The starting design is a nanobody of 121 residues, set against a cyclophilin-like domain-containing protein from Erysipelotrichaceae, and it meets this target with all three CDR loops and part of its framework. The structures and rankings that follow are all computed, and no measurement of affinity supports them. Residues are numbered sequentially along each chain, not by an antibody scheme.

Target sequence, possibly one domain of the full protein: MKIKISDTRGNDVTCTLNESEAAHALERMLPLKTSLSDYASNEKGFMPPKKINVFGAPLANGGTEVLAYYRPWNVVMLIYGGYSEYDELYELGMPVAGQGQIRNMKGEVLIEEIY

Starting nanobody: QVQLVETGGGSVQAGDSLTLSCAASERISSDYAMGWYRQVPGKEREPVAALFLASGVTNYADSVEGRFTISRDNAKNTMYLRMSSLKPEDTAVYYCAALNLLLRRKDSDYWGQGTQVTVSS

Predicted complex (target, then binder):
Amino acid sequence: MKIKISDTRGNDVTCTLNESEAAHALERMLPLKTSLSDYASNEKGFMPPKKINVFGAPLANGGTEVLAYYRPWNVVMLIYGGYSEYDELYELGMPVAGQGQIRNMKGEVLIEEIY
Amino acid sequence: QVQLVETGGGSVQAGDSLTLSCAASERISSDYAMGWYRQVPGKEREPVAALFLASGVTNYADSVEGRFTISRDNAKNTMYLRMSSLKPEDTAVYYCAALNLLLRRKDSDYWGQGTQVTVSS
């Protein structure tokens, strides 16, 4: 399962989603037009329109990049500059194309399922 | 080392308003989320409101949304929690915190000592 996150400036990022119910819940909200904001120097994020049930979802275990859900603040995070394992940070998937564009993405984005 | 000091707690009646302040001893990096947490005895701390310094985005717990507002004054290095329509269920010790989103390590976070808010029916 793949999704594309695209801004209005020509930046596109493709992520794979895992098989968790949390990842399926995000997929069911697509297509989604929302605002992508900086949350730290290594991450962008958006608030999904509905909270995501994380039962059975794997924690994000640290690495260079991830598509994750931080449950306490209801934020889907696109992390691209390294991160550590953290309580309540659940993996939804991974960027697989366009990772170098993430730092340049901002403002309105369209998130959509792709084949 | 950053020090966070909460003020503004106290006892009020249900329906009243109260504003908490959190003064930081120096400017906090934009890689932090600042926020308010609360703790009722015998329970774990729970998030109340957050302000993400990189973008200014705010988030609220469902139980306080529409009633509480987080804000900041960068010139004074001070964050505020404006609480309105207070309920007895809001009774807790309120902590301000600055959580490092880049490192995500407990020893890189800053916490205040807490201020008591008590809401009587």
């Amino acid at each position: 399962m793949k999704i594309k996150i695209s801004d209005t400036r020509g930046n596109d990022v493709t992520c794979t989603l895992n098989e968790s119910e949390a990842a399926h819940a995000l997929e069911r909200m697509l297509p989604l037009k929302t605002s992508l904001s900086d949350y730290a120097s290594n991450e962008k994020g958006f608030m999904p329109p509905k909270k995501i049930n994380v039962f059975g979802a794997p924690l994000a275990n640290g690495g260079t990049e991830v598509l994750a859900y931080y449950r306490p603040w209801n934020v889907v995070m696109l992390i691209y500059g390294g991160y550590s394992e953290y309580d309540e940070l659940y993996e939804l998937g991974m960027p697989v194309a366009g990772q170098g564009q993430i730092r340049n993405m901002k403002g309105e984005v369209l998130i959509e399922e792709i084949y | 080392q950053v020090q966070l000091v909460e003020t503004g707690g106290g006892s009020v009646q249900a329906g009243d308003s109260l504003t908490l302040s959190c003064a930081a001893s120096e400017r906090i990096s934009s890689d932090y989320a600042m926020g308010w947490y609360r703790q009722v005895p015998g329970k774990e701390r729970e998030p109340v409101a957050a302000l993400f310094l990189a973008s200014g985005v705010t988030n609220y717990a469902d139980s306080v949304e529409g009633r509480f507002t987080i804000s900041r004054d960068n010139a004074k290095n001070t964050m505020y929690l404006r609480m309105s329509s207070l309920k007895p269920e809001d009774t807790a010790v309120y902590y301000c915190a600055a959580l490092n989103l880049l490192l995500r390590r407990k020893d890189s976070d800053y916490w205040g000592q807490g201020t008591q808010v008590t809401v009587s029916s």

In the model, the binder surrounds the target's Trp73 with framework residues Tyr37 and Pro47 and CDR2 residues Ala50, Phe52 and Asn59. Asn59 also hydrogen-bonds to that tryptophan's backbone and touches target Met47. Along the target's stretch from Asp38 to Asn42, binder Ser55 hydrogen-bonds to the backbone of Asp38, Ala54 lies against Asp38 and Tyr39, and Phe52 and Leu101 also meet Tyr39. Further along it, binder Asp31 hydrogen-bonds to Ser41, and Leu102 rests on Asn42. Salt bridges join binder Asp62 to target Lys51 and binder Arg104 to target Glu43, with Arg104 also lying against target Tyr86. Each variant changes the binder and is compared with the reference, the best design up to that point.

Ala33Leu, in CDR1, ranks better than the starting design. The alanine has no lasting contact with the target, whereas the leucine just reaches the target's Tyr70 and Trp73. Elsewhere, the backbone of binder Leu103 gains a hydrogen bond to target Ser84, and binder Leu101 leaves target Tyr39. A longer hydrophobic side chain may suit these aromatic neighbors, but the contact is so light that the adjustment of CDR3 could matter as much. This variant becomes the reference.

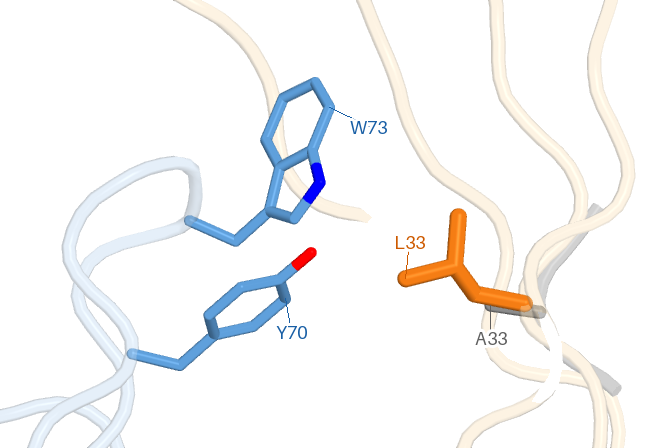
Ala33Leu near target Tyr70 and Trp73, with the old side chain in gray, the new one in orange and the target's residues in blue. Dashes in these pictures mark polar contacts in a single prediction; a bond that most other predictions lack is treated as absent in the text.

Leu103Asn, in CDR3, leaves the ranking about where it is. The leucine's backbone hydrogen bond to target Ser84 gives way to glancing contact between the asparagine and target Ser84 and Tyr86. Binder Leu101 gains contact with target Ala40, while Arg104 loses target Leu89 and Asp109 loses its hydrogen bond to target Tyr86. These gains and losses may offset one another, or may each be worth little. The reference keeps its leucine.

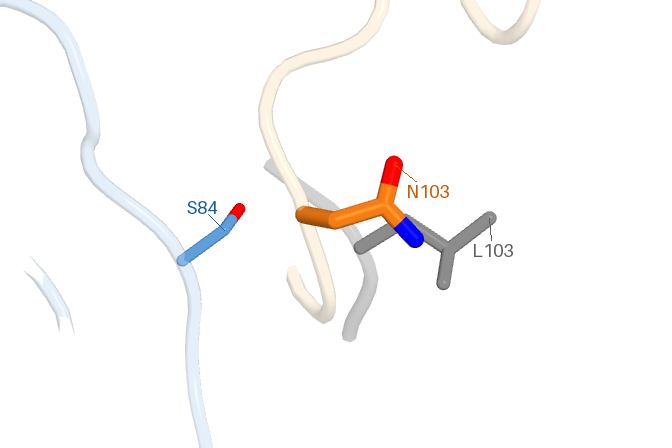
Leu103Asn beside target Ser84.

Leu33Val + Phe52Gly + Ser55Phe is strongly disfavored by the calculation, which can no longer place the binder reliably. In the reference, Phe52 spans the target's Tyr39 and Trp73, Ser55 hydrogen-bonds to the backbone of target Asp38, and Leu33 grazes target Tyr70 and Trp73. Glycine removes an aromatic ring, phenylalanine puts bulk in place of a small hydroxyl group, and valine shortens the reach of position 33. Either CDR2 change is a plausible cause, but their effects cannot be separated.

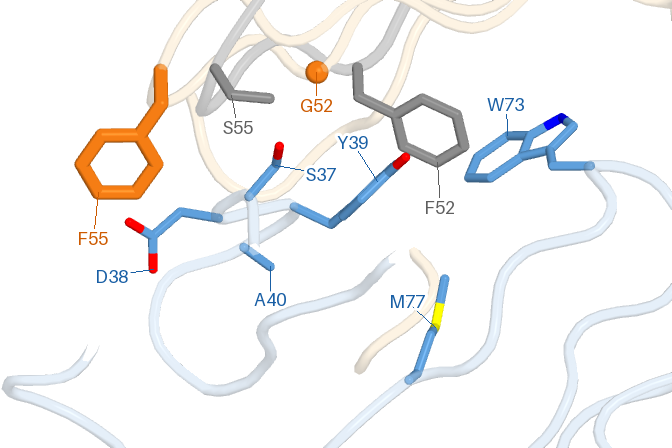
Ser55Phe and Phe52Gly, with target Ser37, Asp38, Tyr39, Ala40, Trp73 and Met77.

With Leu99Phe, in CDR3, the ranking is essentially unchanged. The leucine lightly touches the target's Tyr70 and Tyr86, and the phenylalanine retains only a faint contact with Tyr86. The position appears to have room for a ring, although that ring forms no close packing with either tyrosine. Leu99 stays.

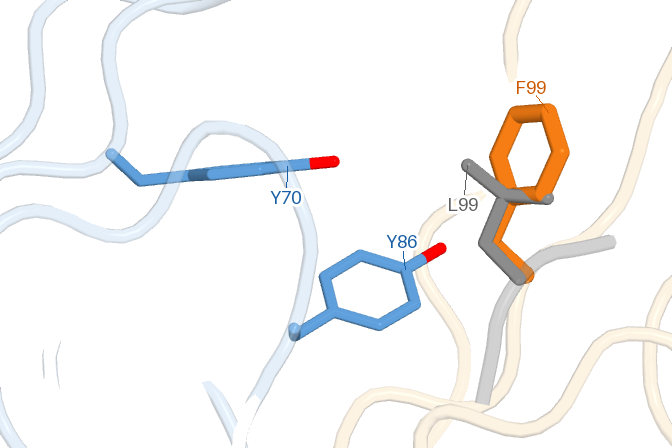
Leu99Phe near target Tyr70 and Tyr86.

Asp31Phe ranks far worse, and no dependable model of the complex emerges. In CDR1 of the reference, Asp31 lies against target Ala40 and hydrogen-bonds to both the backbone and the side chain of target Ser41. A carboxylate is well suited to accepting bonds from an amide and a hydroxyl together, while a phenyl ring cannot replace them and needs more space. Because the change is made alone, it is good evidence that this polar contact helps anchor the modelled complex.

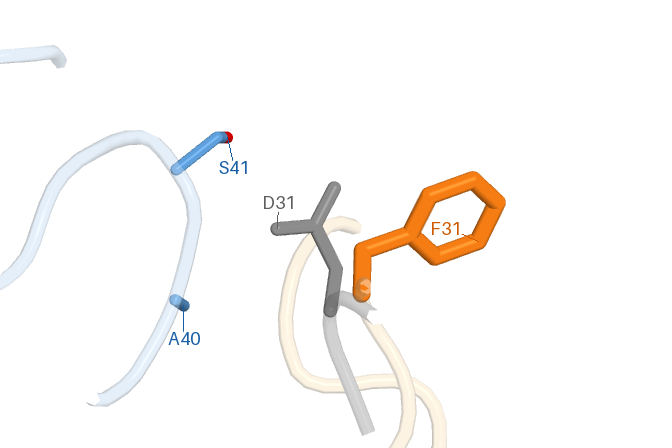
Asp31Phe beside target Ala40 and Ser41.

The calculation heavily disfavors Ala50Leu + Arg105Tyr + Asp109Ile, again leaving the binder's position uncertain. Before the changes, Ala50 sits against target Trp73, Arg105 brushes target Ser84 and Tyr86, and Asp109 hydrogen-bonds to Tyr86. A leucine may crowd the tryptophan where a methyl group fits, and the other changes strip charges from CDR3. The variant does not show which of these is responsible.

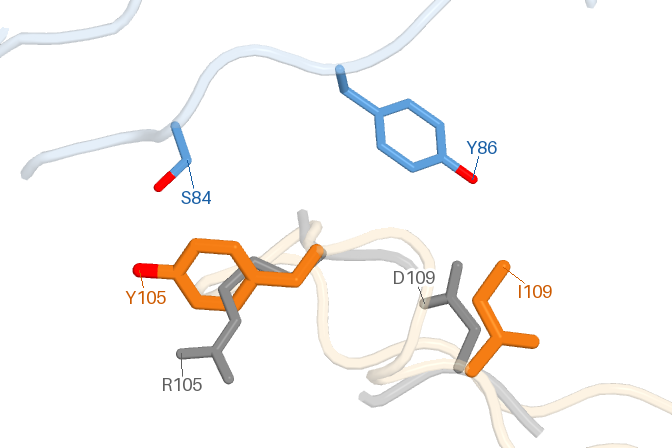
Arg105Tyr and Asp109Ile, with target Ser84 and Tyr86.

Asn59Phe, in CDR2, ranks worse than the reference. The asparagine both touches target Trp73 and hydrogen-bonds to its backbone. The phenylalanine lies against target Met47 and Trp73, and binder Leu33 settles more closely on the tryptophan, but the hydrogen bond is gone. The likely lesson is that added hydrophobic contact does not compensate for depriving a backbone group of its polar partner.

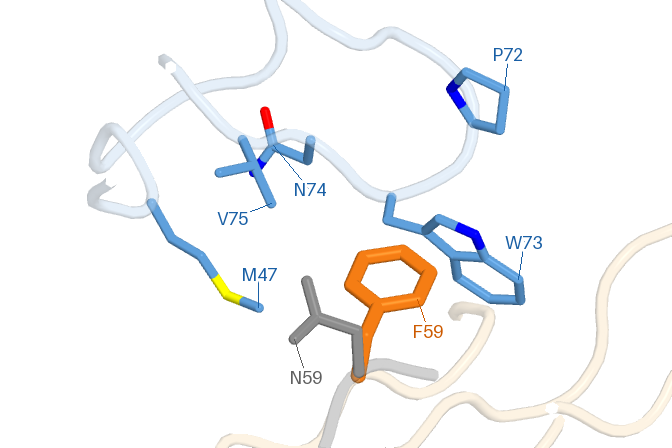
Asn59Phe among target Met47, Pro72, Trp73, Asn74 and Val75.

Ser30Gly + Asp31Gly + Leu33Val, all in CDR1, ranks much worse and yields no trustworthy placement of the binder. In the reference, Ser30 only skims target Tyr39 and Leu33 only skims target Tyr70 and Trp73, while Asp31 provides the hydrogen bonds to target Ser41. Loss of that carboxylate would agree with the result for Asp31Phe. Adjacent glycines may also loosen the loop, however, so the aspartate cannot be singled out here.

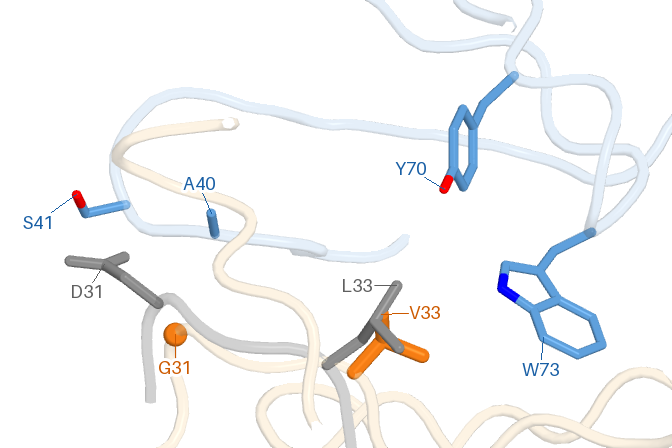
Asp31Gly and Leu33Val, with target Ala40, Ser41, Tyr70 and Trp73.

Asp109Leu, in CDR3, is favored by the calculation. The aspartate's hydrogen bond to target Tyr86 is replaced by a slight contact between the leucine and the same residue. Around it, binder Leu99 closes on Tyr86, Leu101 gains target Ala40, and Phe52 shifts from target Trp73 to Val75, while the backbone bond from binder Leu103 to target Ser84 disappears. One reading is that removing a charge lets CDR3 settle better on a part of the target that is both aromatic and acidic. The lost hydrogen bond is evidently dispensable in this setting, and the new reference carries Ala33Leu + Asp109Leu.

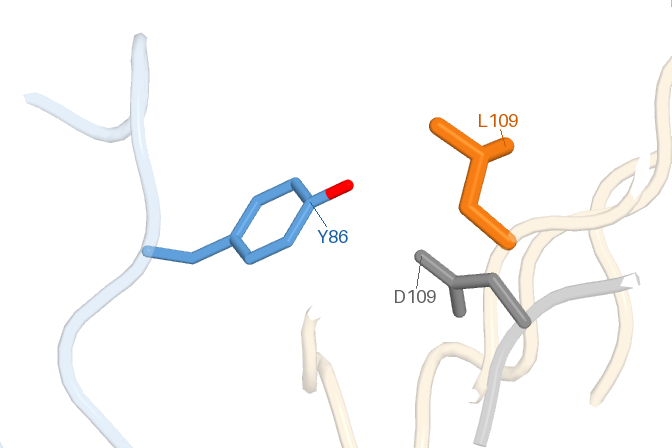
Asp109Leu beside target Tyr86.

Against this reference, Leu99Val ranks worse. The leucine now rests firmly on the target's Tyr70 and Tyr86, and the valine makes only marginal contact with them, although binder Phe52 regains target Trp73. Valine is a carbon shorter and branches next to the backbone. Given that phenylalanine is tolerated earlier, the position probably needs a side chain long enough to reach the tyrosines.

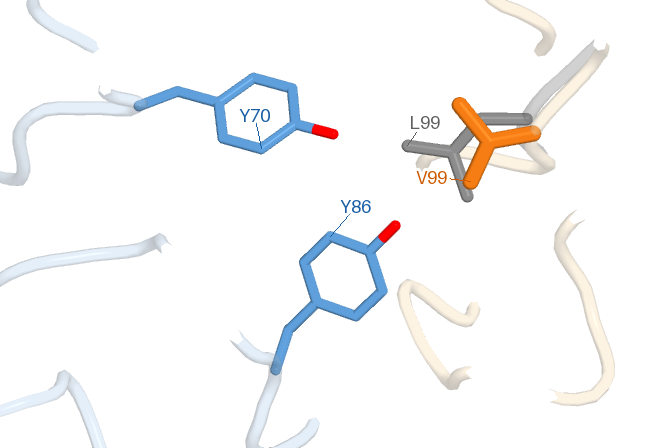
Leu99Val near target Tyr70 and Tyr86.

Leu103Asn, made now with Leu109 present, is disfavored. Leucine and asparagine alike only graze target Ser84. Binder Arg104 gains a backbone hydrogen bond to that serine, and Phe52 moves from target Val75 back to Trp73. These contacts do not readily explain the decline. The same change is neutral in the earlier reference, which suggests that its effect depends on the rest of the loop.

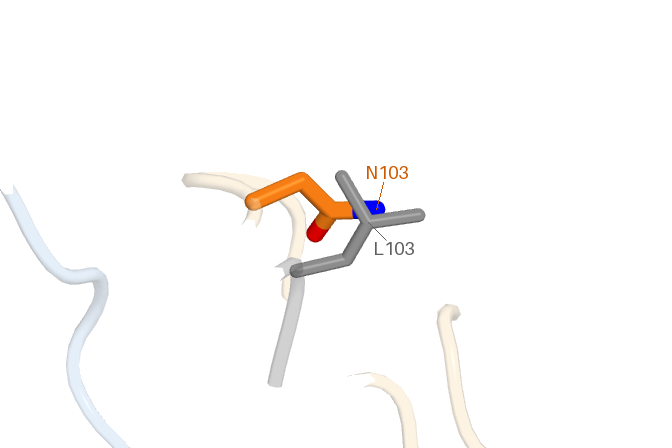
Leu103Asn, with no target residue close enough to be drawn.

Ile28Leu + Leu33Ala + Leu103Arg ranks better. Position 28, in CDR1, has no persistent target contact with either side chain, and Arg103 gives up the leucine's faint contact with target Ser84 without forming another. The restored Ala33 lies against target Trp73, which the leucine only brushes. Binder Phe52 regains that tryptophan, while Tyr37 and Pro47 lose it. The improvement might come from this repacking, from loop shape, or from a positive charge near an acidic surface, but no single change can be credited. All three are carried forward alongside Leu109, showing that leucine at 33 is not required despite its earlier benefit.

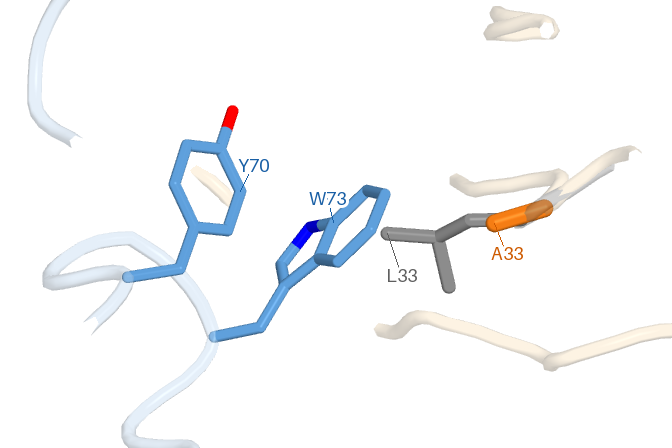
Leu33Ala near target Tyr70 and Trp73.

Arg103Asn + Lys106Arg + Leu109Tyr, all in CDR3, ranks far below the new reference. Position 103 remains out of steady contact. Lys106 forms a salt bridge with target Asp87, whereas Arg106 bridges to both Glu85 and Asp87 and lies against the latter. Tyr109 trades the leucine's light contact with target Tyr86 for a hydrogen bond to target Tyr70. Binder Tyr37 and Pro47 return to target Trp73 as Ala33 leaves it, and Val57 meets target Tyr39 as Leu101 departs. The contacts offer no clear explanation for so large a fall, and they show that new polar bonds need not mean a better-ranked design.

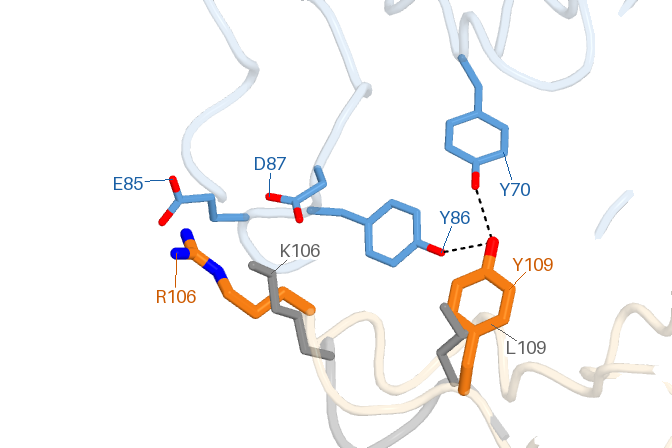
Lys106Arg and Leu109Tyr, with target Tyr70, Glu85, Tyr86 and Asp87.

The calculation disfavors Val57Ile, in CDR2. The valine just touches target Ser37, while the longer isoleucine reaches target Tyr39. Binder Tyr37 regains target Trp73, but Leu101 loses Tyr39. The isoleucine may be exchanging one contact with this tyrosine for another instead of adding to the interface. That inference is tentative, since Leu101 also leaves Tyr39 in the favored Ala33Leu variant.

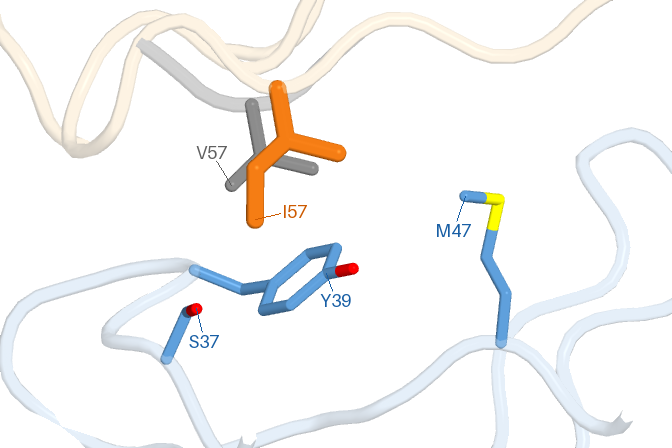
Val57Ile among target Ser37, Tyr39 and Met47.

Lys106Arg on its own ranks worse. The lysine's salt bridge to target Asp87 is lost, and the arginine holds no steady contact in its place. The charge is conserved, so the difference probably lies in the reach and shape of the charged group. Arginine does form salt bridges here when positions 103 and 109 also change, but neither variant containing it is favored, and Lys106 is retained.

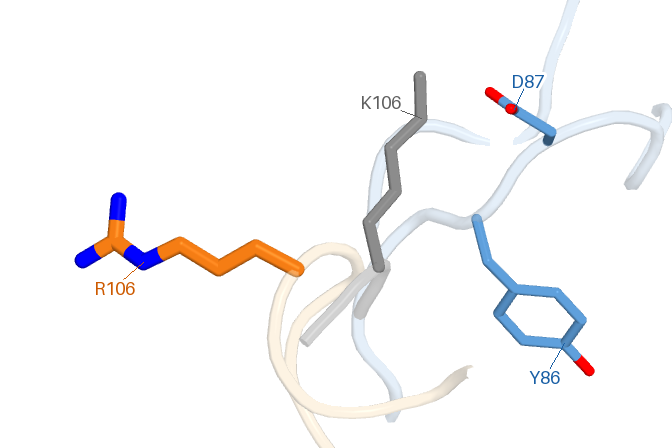
Lys106Arg near target Tyr86 and Asp87.

Leu99Val, made in the current reference, ranks far worse. The leucine lies against target Tyr86, whereas the valine loses steady contact with the target altogether. Binder Asp31 also loses its packing with target Ala40, and Leu101 leaves target Tyr39 as Val57 reaches it. The direction matches the earlier result for valine, and the larger penalty may reflect a disturbance that spreads beyond the shortened side chain.

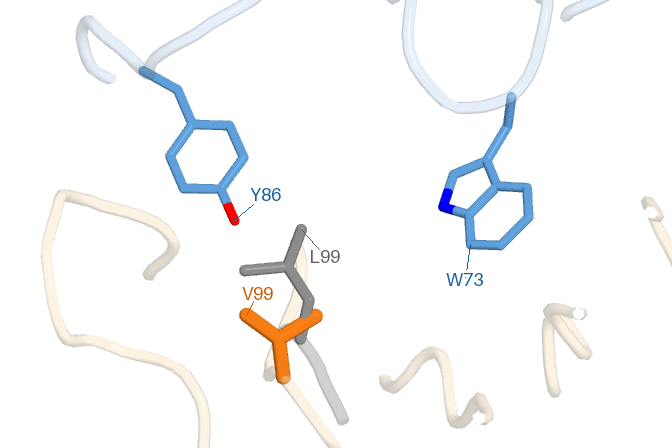
Leu99Val, with target Trp73 and Tyr86.

The best design overall differs from the start by Ile28Leu + Leu103Arg + Asp109Leu, with position 33 back at alanine. It ranks far better than the starting design, and its predicted interface is of moderate confidence.

Final nanobody: QVQLVETGGGSVQAGDSLTLSCAASERLSSDYAMGWYRQVPGKEREPVAALFLASGVTNYADSVEGRFTISRDNAKNTMYLRMSSLKPEDTAVYYCAALNLLRRRKDSLYWGQGTQVTVSS

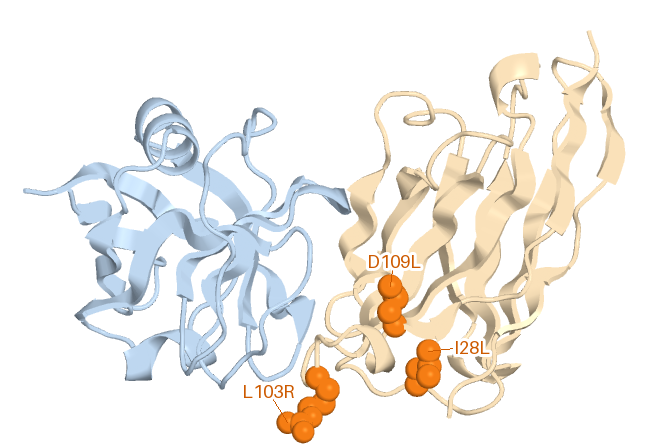
The whole final complex, with the target in pale blue, the binder in pale orange and the side chains that differ from the start as orange spheres.

For this target, the predictions favor a binder that combines close hydrophobic packing with well-placed polar anchors. Target Trp73 is met by the small Ala33 and Ala50 and by Phe52, whose ring also reaches target Tyr39, Val75 and Met77. Binder Asp31 pairs with target Ser41, Asn59 with the backbone of target Trp73, and Ser55 with the backbone of target Asp38. Single changes support keeping polar side chains at 31 and 59, whereas the evidence for positions 50, 52 and 55 comes only from combined changes.

In CDR3, the predictions favor leucine at 99 against target Tyr86, with phenylalanine tolerated in an earlier reference, leucine over aspartate at 109, and lysine at 106 opposite target Asp87. Binder Leu101 and Leu102 cover target Tyr39, Ala40 and Asn42, and the salt bridges from Arg104 to target Glu43 and from Asp62 to target Lys51 remain, though none of these four binder positions is varied. The calculation argues against replacing the polar anchors with aromatic rings, shortening 99 to valine, lengthening 57 to isoleucine, placing asparagine at 103 alongside Leu109, and treating arginine as interchangeable with lysine at 106.